Researcher: The target is small ribosomal subunit protein uS7 from Akkermansia muciniphila.

Target sequence: MARRKRVYRKIERRDPRYDSALVGKLISKVMLDGKRSLAERIVYAAIDMANEGTDSIDPLEVITRAIENAKPRVEVKSRRVGGATYQVPLEVDPARSESLAMRWIVNYARNRKGVPMHKALANEIKEAANNQGSSVRKRDDVHKMAQANRAFAHFRW

Starting binder: MKRKRFRATLSNDNGDSVTIEFRRGYLIATIRYGDLVNVFVRRRKRLSEAARRRLGRRTARLFAEIERLLGEDAPWRLRESESDEDDE

Structure prediction before any mutation:
């Protein structure tokens, strides 16, 4: 079994089932303690469950839509100026927005009690794909807070 | 007259709120939305009666904008405290 060290790129790891950078990143977000094989099984089962009842030929359409829907465009960042702390709205880079969306989907699924992780993840993916669920609500809350912060920043005494 | 205070809160049944208040030399704005909280604090030594009225008008405009931005799903309610009463 030969190890091919320099043939592949170090930046992105594609998943073995779909040859997808997107799914590879999601597996990395699910992975705990270096247990990648377990994370792969969880993600593939979740994608299969999320696709149940769909008519799509593309097995990644639902997960792709879920991640796109959960991406934030703006977030607030705390800044310290002269001993005061205030919140500043900042546009989110595409790479960070993808990472945040995946993080929210995984974290909300992981925090769901009494449900196996693959089921919880599938449910979160299906809801996000329909522009609903905890991850999309988090995106909306982040966006609305950023908008409210902009309104307050222009508030005059 | 020496206790010029201002407090106005816009809130809904989801537990979201925006509060603008002046007390003890500070203007304080608190925005609670979902699990997010933002707080602005600004030092203001005094709030004259004219400044208090400007603050009230500007707070009303801010609340209308916040209501438009944050909450089509649940009705927002305005609550004003002693800051809207005559000081006498």

Modeller: The structures and binding effects here are model predictions, so experiments might show something different.

Researcher: The first round is F40Q, in the binder's fourth strand. What happens?

Modeller: The predicted effect is strongly negative. Binder F40 lies against the target's Y86 and F152, and with glutamine there the model cannot place the binder reliably. A polar amide is probably a poor partner for these aromatic rings. The starting design remains the parent.

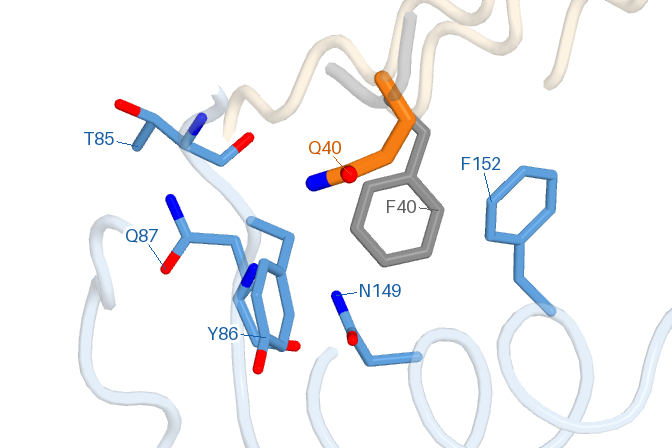
F40Q overlaid on the parent's pose near target Y86 and F152, with the old side chain gray, the new one orange and target residues blue. Only one of the repeated predictions is pictured each time, with dashes for its possible hydrogen bonds; some don't hold up in repeat predictions, and the text doesn't count them.

Researcher: What about L36M+L69I, in strand 4 and the helix?

Modeller: That ranks higher and becomes the parent. Binder M36 keeps leucine's contacts with target D141, V142 and M145, while I69 touches target K144 as well as Q147. Hydrogen bonds also appear from binder Y33 to target D141 and from binder N38 to target N149. The reshaped hydrophobic side chains may fit the target helix better, though neither swap can be credited alone.

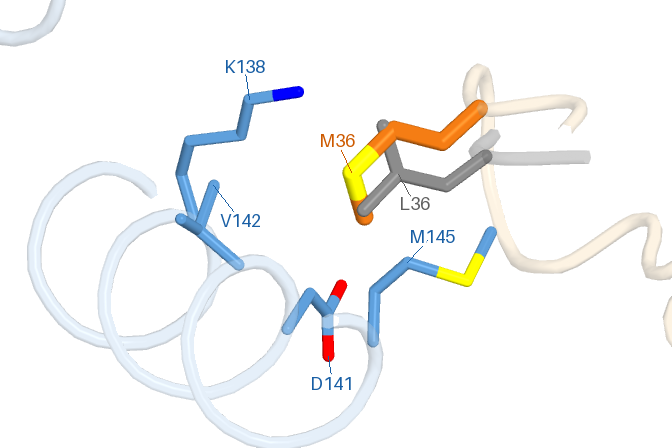
L36M beside target D141, V142 and M145.

Researcher: How does L55M, in the helix, fare?

Modeller: It is much less likely to bind, by the model. Binder L55 only grazes target F155, yet the methionine variant has no dependable docking. So light a contact does not explain the loss. The parent stays.

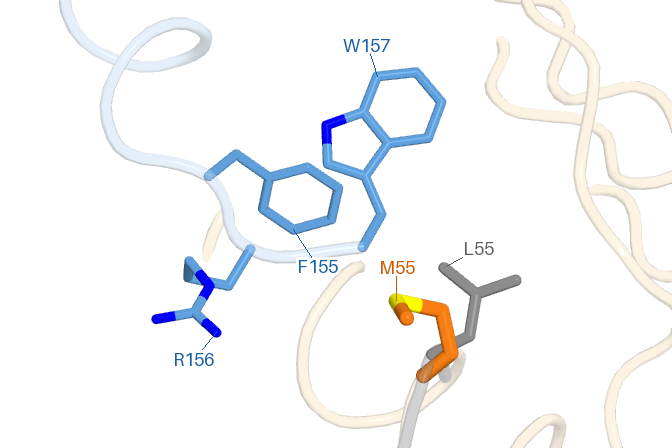
L55M overlaid on the parent's pose near target F155, R156 and W157.

Researcher: And A29Q, in strand 3?

Modeller: It is predicted to bind more tightly, and is carried forward. Binder A29 touches target F152 and W157, whereas Q29 touches only F152. Around it, binder I20 gains target F155, and binder R44 and R54 reach W157 as F40 loses it. The longer side chain may help by changing how the target's aromatic tail settles.

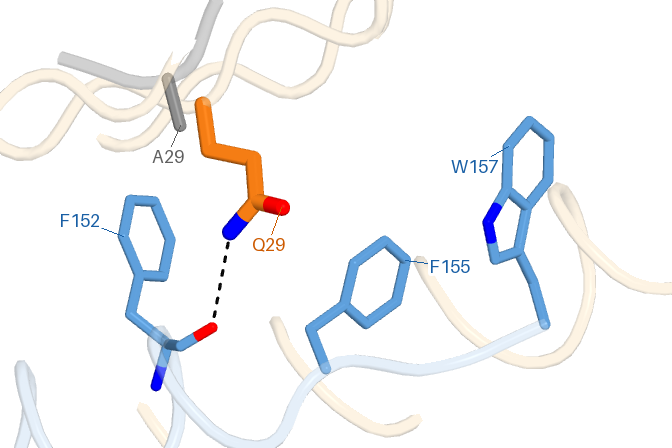
A29Q with target F152, F155 and W157.

Researcher: What does F22M+D35E do, in strand 2 and a loop?

Modeller: The pair ranks lower and is dropped. Binder position 22 has no lasting target contact with either residue. Binder D35 forms a salt bridge with target K138, which E35 hardly reaches. The charge is unchanged, so the extra length may spoil the geometry, but F22M could also contribute.

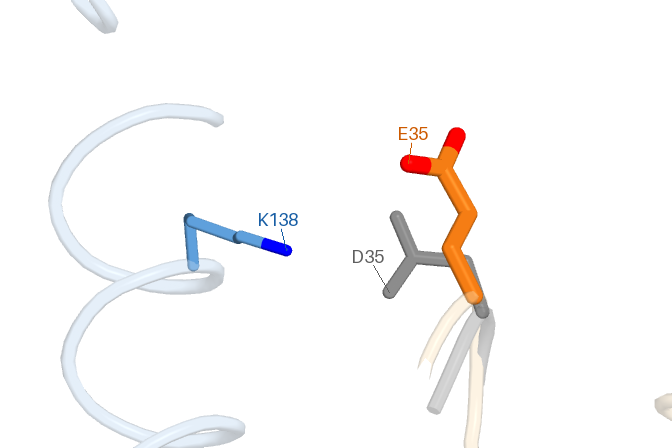
D35E next to target K138.

Researcher: Suppose the swaps are F22L+I69L, restoring the helix's original leucine.

Modeller: The predicted effect is negative, so the parent stands. Binder position 22 again makes no sustained contact. Binder I69 rests against target K144, Q147 and A148, while leucine retains only Q147. Isoleucine's branching seems to suit this patch, although the accompanying swap prevents a clean conclusion.

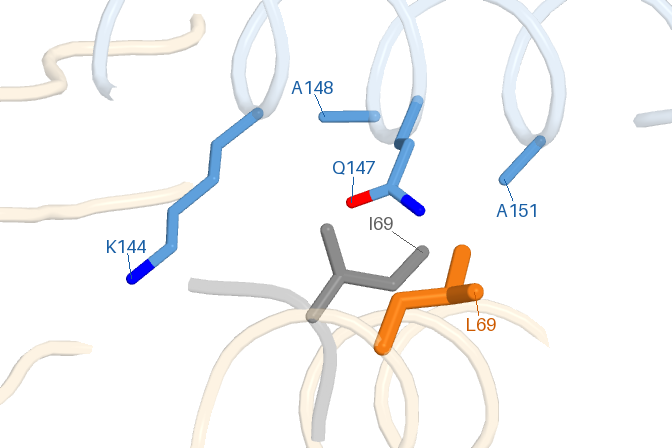
I69L facing target K144, Q147 and A148.

Researcher: What comes of M36S+R58Y, in strand 4 and the helix?

Modeller: Predicted binding is far weaker, and neither is kept. In the parent, M36 covers target D141, V142 and M145, and R58 lies along target F155, R156 and W157, hydrogen bonding to the R156 backbone. The variant has no trustworthy placement. Serine removes hydrophobic surface and tyrosine cannot reproduce arginine's flexible reach, so either could be responsible.

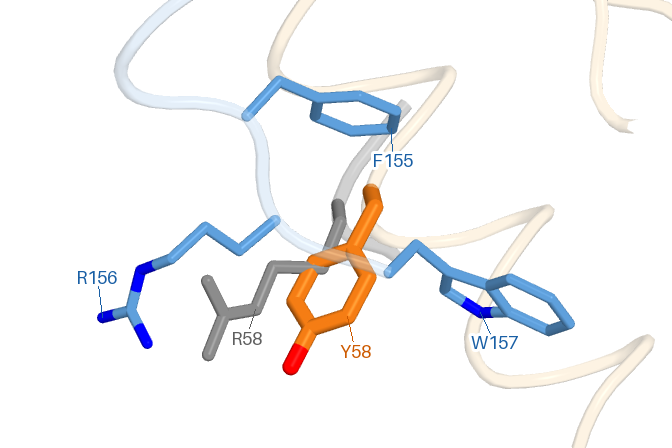
R58Y near target F155, R156 and W157.

Researcher: And M36L+N38P, both in strand 4?

Modeller: That ranks far lower, leaving the parent unchanged. Binder M36 contacts the target helix and N38 touches target Q87 and M145, but the model finds no convincing complex after the swaps. The starting design docks with leucine at 36, so proline is the likelier culprit: it lacks a backbone NH and tends to disrupt strands.

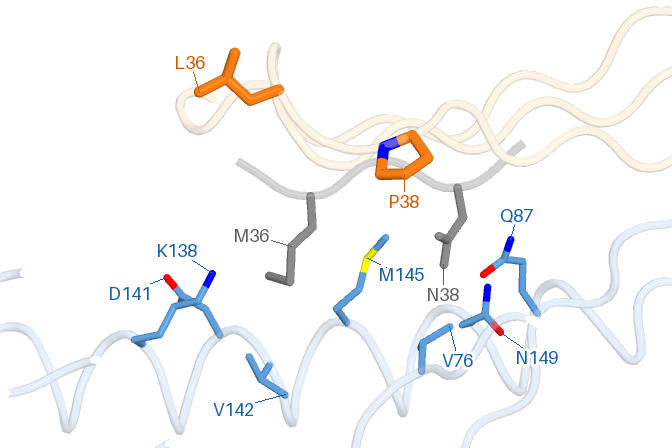
M36L+N38P overlaid on the parent's pose near target Q87, D141, V142 and M145.

Researcher: How about G34A, in the loop between strands 3 and 4?

Modeller: By the model, binding becomes much less likely, and the swap is discarded. Binder G34 has no persistent target contact, yet the alanine variant's placement is uncertain. Contacts do not account for this. Glycine may allow a tight turn that positions its binder neighbours Y33 and D35.

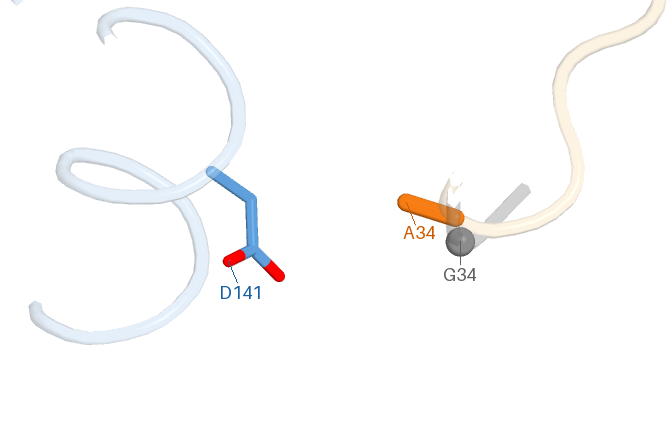
G34A overlaid on the parent's pose near target D141.

Researcher: What is the effect of Q29V+I31L, in strand 3?

Modeller: It is predicted to bind more weakly, so the parent is retained. Binder L31 touches target M145 and F152, as isoleucine does, and V29 adds target W157 to its F152 contact. Binder F40 and R42 also gain aromatic partners, but binder V18, R54 and L55 lose target F152, W157 and F155, respectively. This rearrangement may be a poorer fit overall, with neither swap singled out.

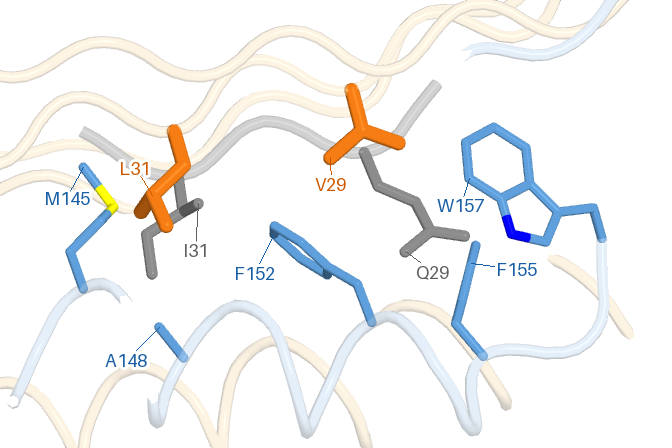
Q29V+I31L with target M145, F152 and W157.

Researcher: Next is F40M+E67K, in strand 4 and the helix. How does it compare?

Modeller: The predicted effect is positive, and both swaps enter the parent. Binder F40 at this stage touches target Q87 and F152, while M40 lies against target Y86. Methionine is flexible like glutamine but hydrophobic, which may suit this aromatic patch. Binder position 67 has no regular target contact before or after, though its charge reversal could matter indirectly, so the credit is unresolved.

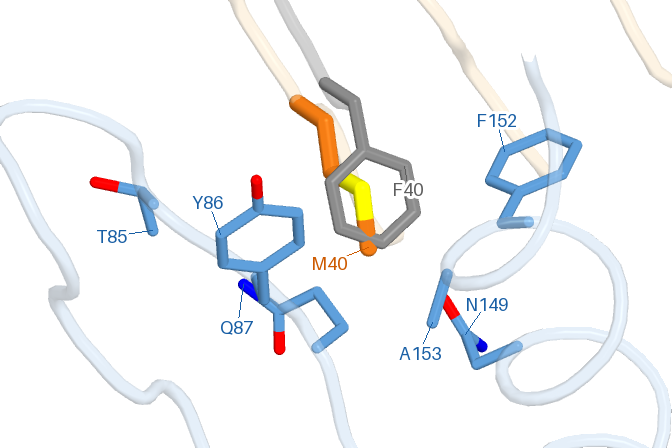
F40M among target Y86, Q87 and F152.

Researcher: What does I31S do in strand 3?

Modeller: It ranks much lower and is not kept. Binder I31 spans target M145, A148 and F152, whereas serine reaches only F152. Hydrogen bonds from binder Y33 to target D141 and binder R42 to the target F155 backbone disappear. Binder D16 gains a salt bridge with target K144 but also approaches the like-charged D141. A small polar residue probably leaves this hydrophobic centre underfilled.

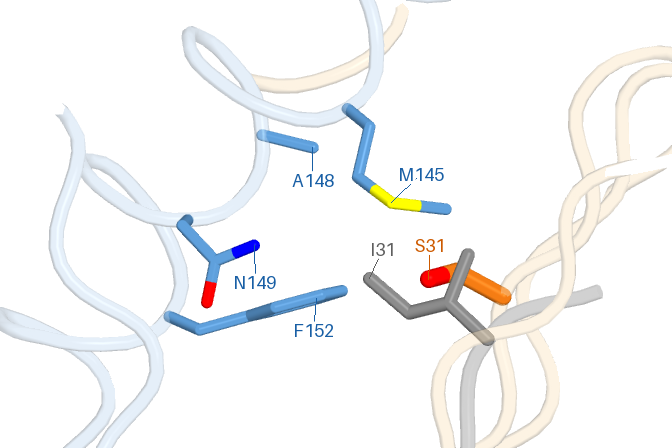
I31S opposite target M145, A148 and F152.

Researcher: And N38A, in strand 4?

Modeller: Tighter binding is predicted, making this the new parent. Binder A38 keeps asparagine's contact with target Q87 and gives up M145. Meanwhile, the binder's V39 backbone gains a hydrogen bond to Q87, binder I31 reaches target N149, and binder M40 reaches target A153. A smaller side chain may let the whole strand settle closer.

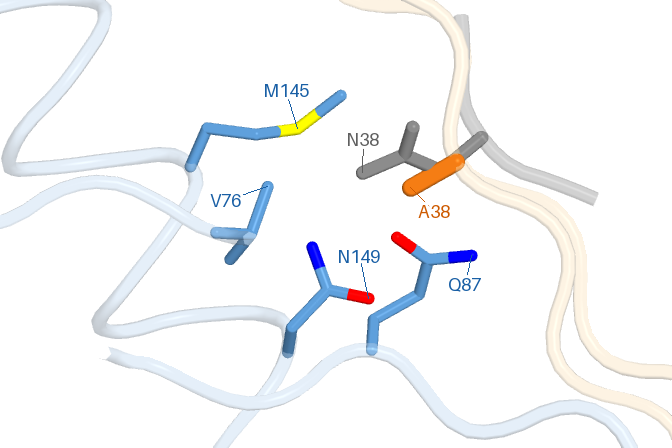
N38A near target Q87, M145 and N149.

Researcher: What about A38K at that same position?

Modeller: The predicted effect is sharply negative, so alanine stays. Binder A38 sits against target Q87, and with lysine no reliable bound arrangement emerges. There is probably too little room for a long, charged side chain, consistent with alanine outranking asparagine.

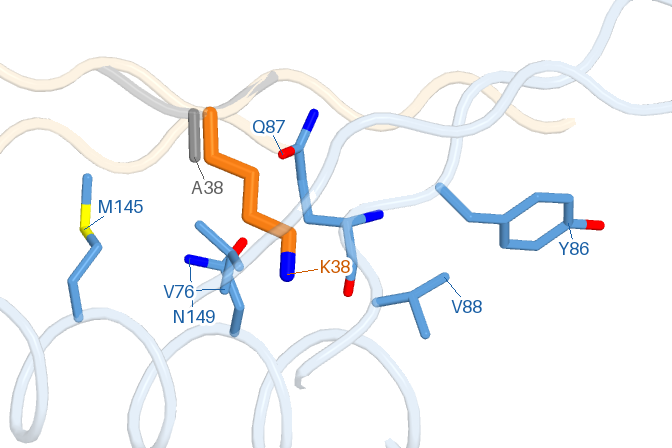
A38K overlaid on the parent's pose near target V76, Q87, M145 and N149.

Researcher: How does L70Y, in the helix, turn out?

Modeller: It is predicted to bind far more weakly, and leucine is retained. Both residues touch target K144, but the interface shifts elsewhere. Although binder A38 gains target M145, binder Q29 loses a hydrogen bond to the target F152 backbone, and binder I31 and M40 lose target N149 and A153, respectively. The larger ring may nudge the target helix out of position.

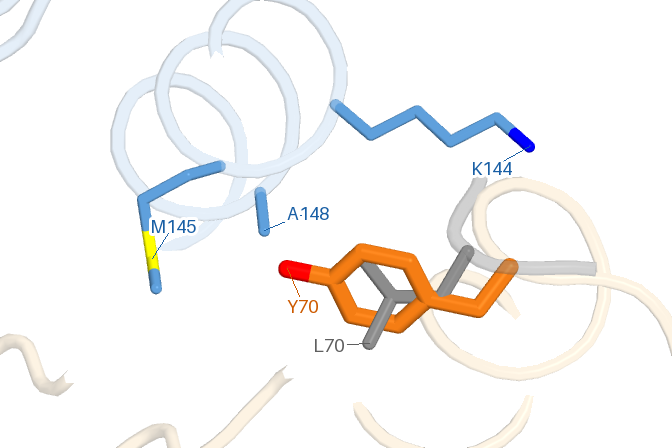
L70Y beside target K144, M145 and A148.

Researcher: What happens with E65D+I69R, also in the helix?

Modeller: That pair ranks far below the parent and is set aside. Binder E65 just brushes target A151, while I69 contacts target K144, Q147 and A148. The variant cannot be docked with confidence. Arginine would put a positive charge near K144, and aspartate is less favourable in helices, so both are plausible causes.

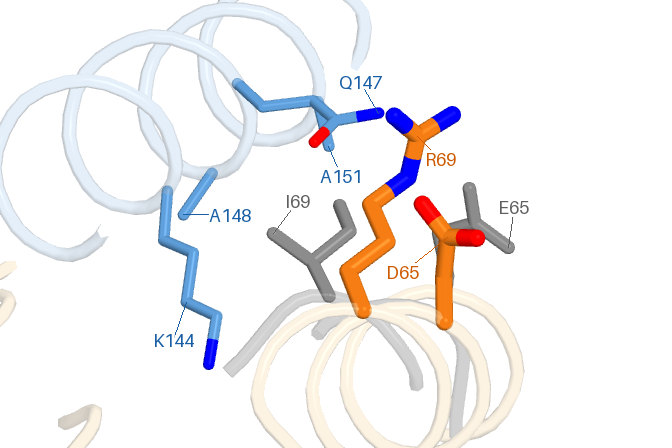
E65D+I69R overlaid on the parent's pose near target K144, Q147, A148 and A151.

Researcher: Which design is best overall?

Modeller: The one carrying A29Q+L36M+N38A+F40M+E67K+L69I. It ranks far higher than the start, and its interface is predicted with confidence.

Final binder: MKRKRFRATLSNDNGDSVTIEFRRGYLIQTIRYGDMVAVMVRRRKRLSEAARRRLGRRTARLFAEIKRILGEDAPWRLRESESDEDDE

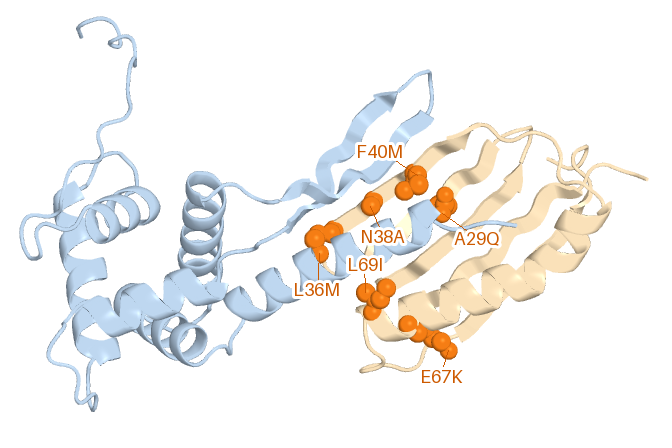
The whole final complex, with the target pale blue, the binder pale orange and side chains that differ from the start as orange spheres.

Researcher: So what does this target want from a binder?

Modeller: The predictions favor hydrophobic cover along the target helix, especially M145, A148 and F152. Binder I31 sits at the centre, with V18, I20, L62 and I66 around target F152, and binder M36, I69 and L70 farther along that helix. At binder position 40, they favor a hydrophobic side chain facing target Y86. At 38 they favor alanine, on a strand where the backbones of V39 and V41 hydrogen bond to target Q87 and T85.

The favored polar residues have specific partners: binder D35 pairs with target K138, binder Y33 with target D141, and binder Q29 and R58 with the target backbone at F152 and R156. Binder L55 and R58 also help enclose target W157.

The predictions argue against serine at binder position 31, glutamine at 40, lysine at 38 and tyrosine at 70, and, less directly, against proline at 38 and arginine at 69. They also favor keeping binder G34 and L55, where even conservative swaps carry a large predicted cost.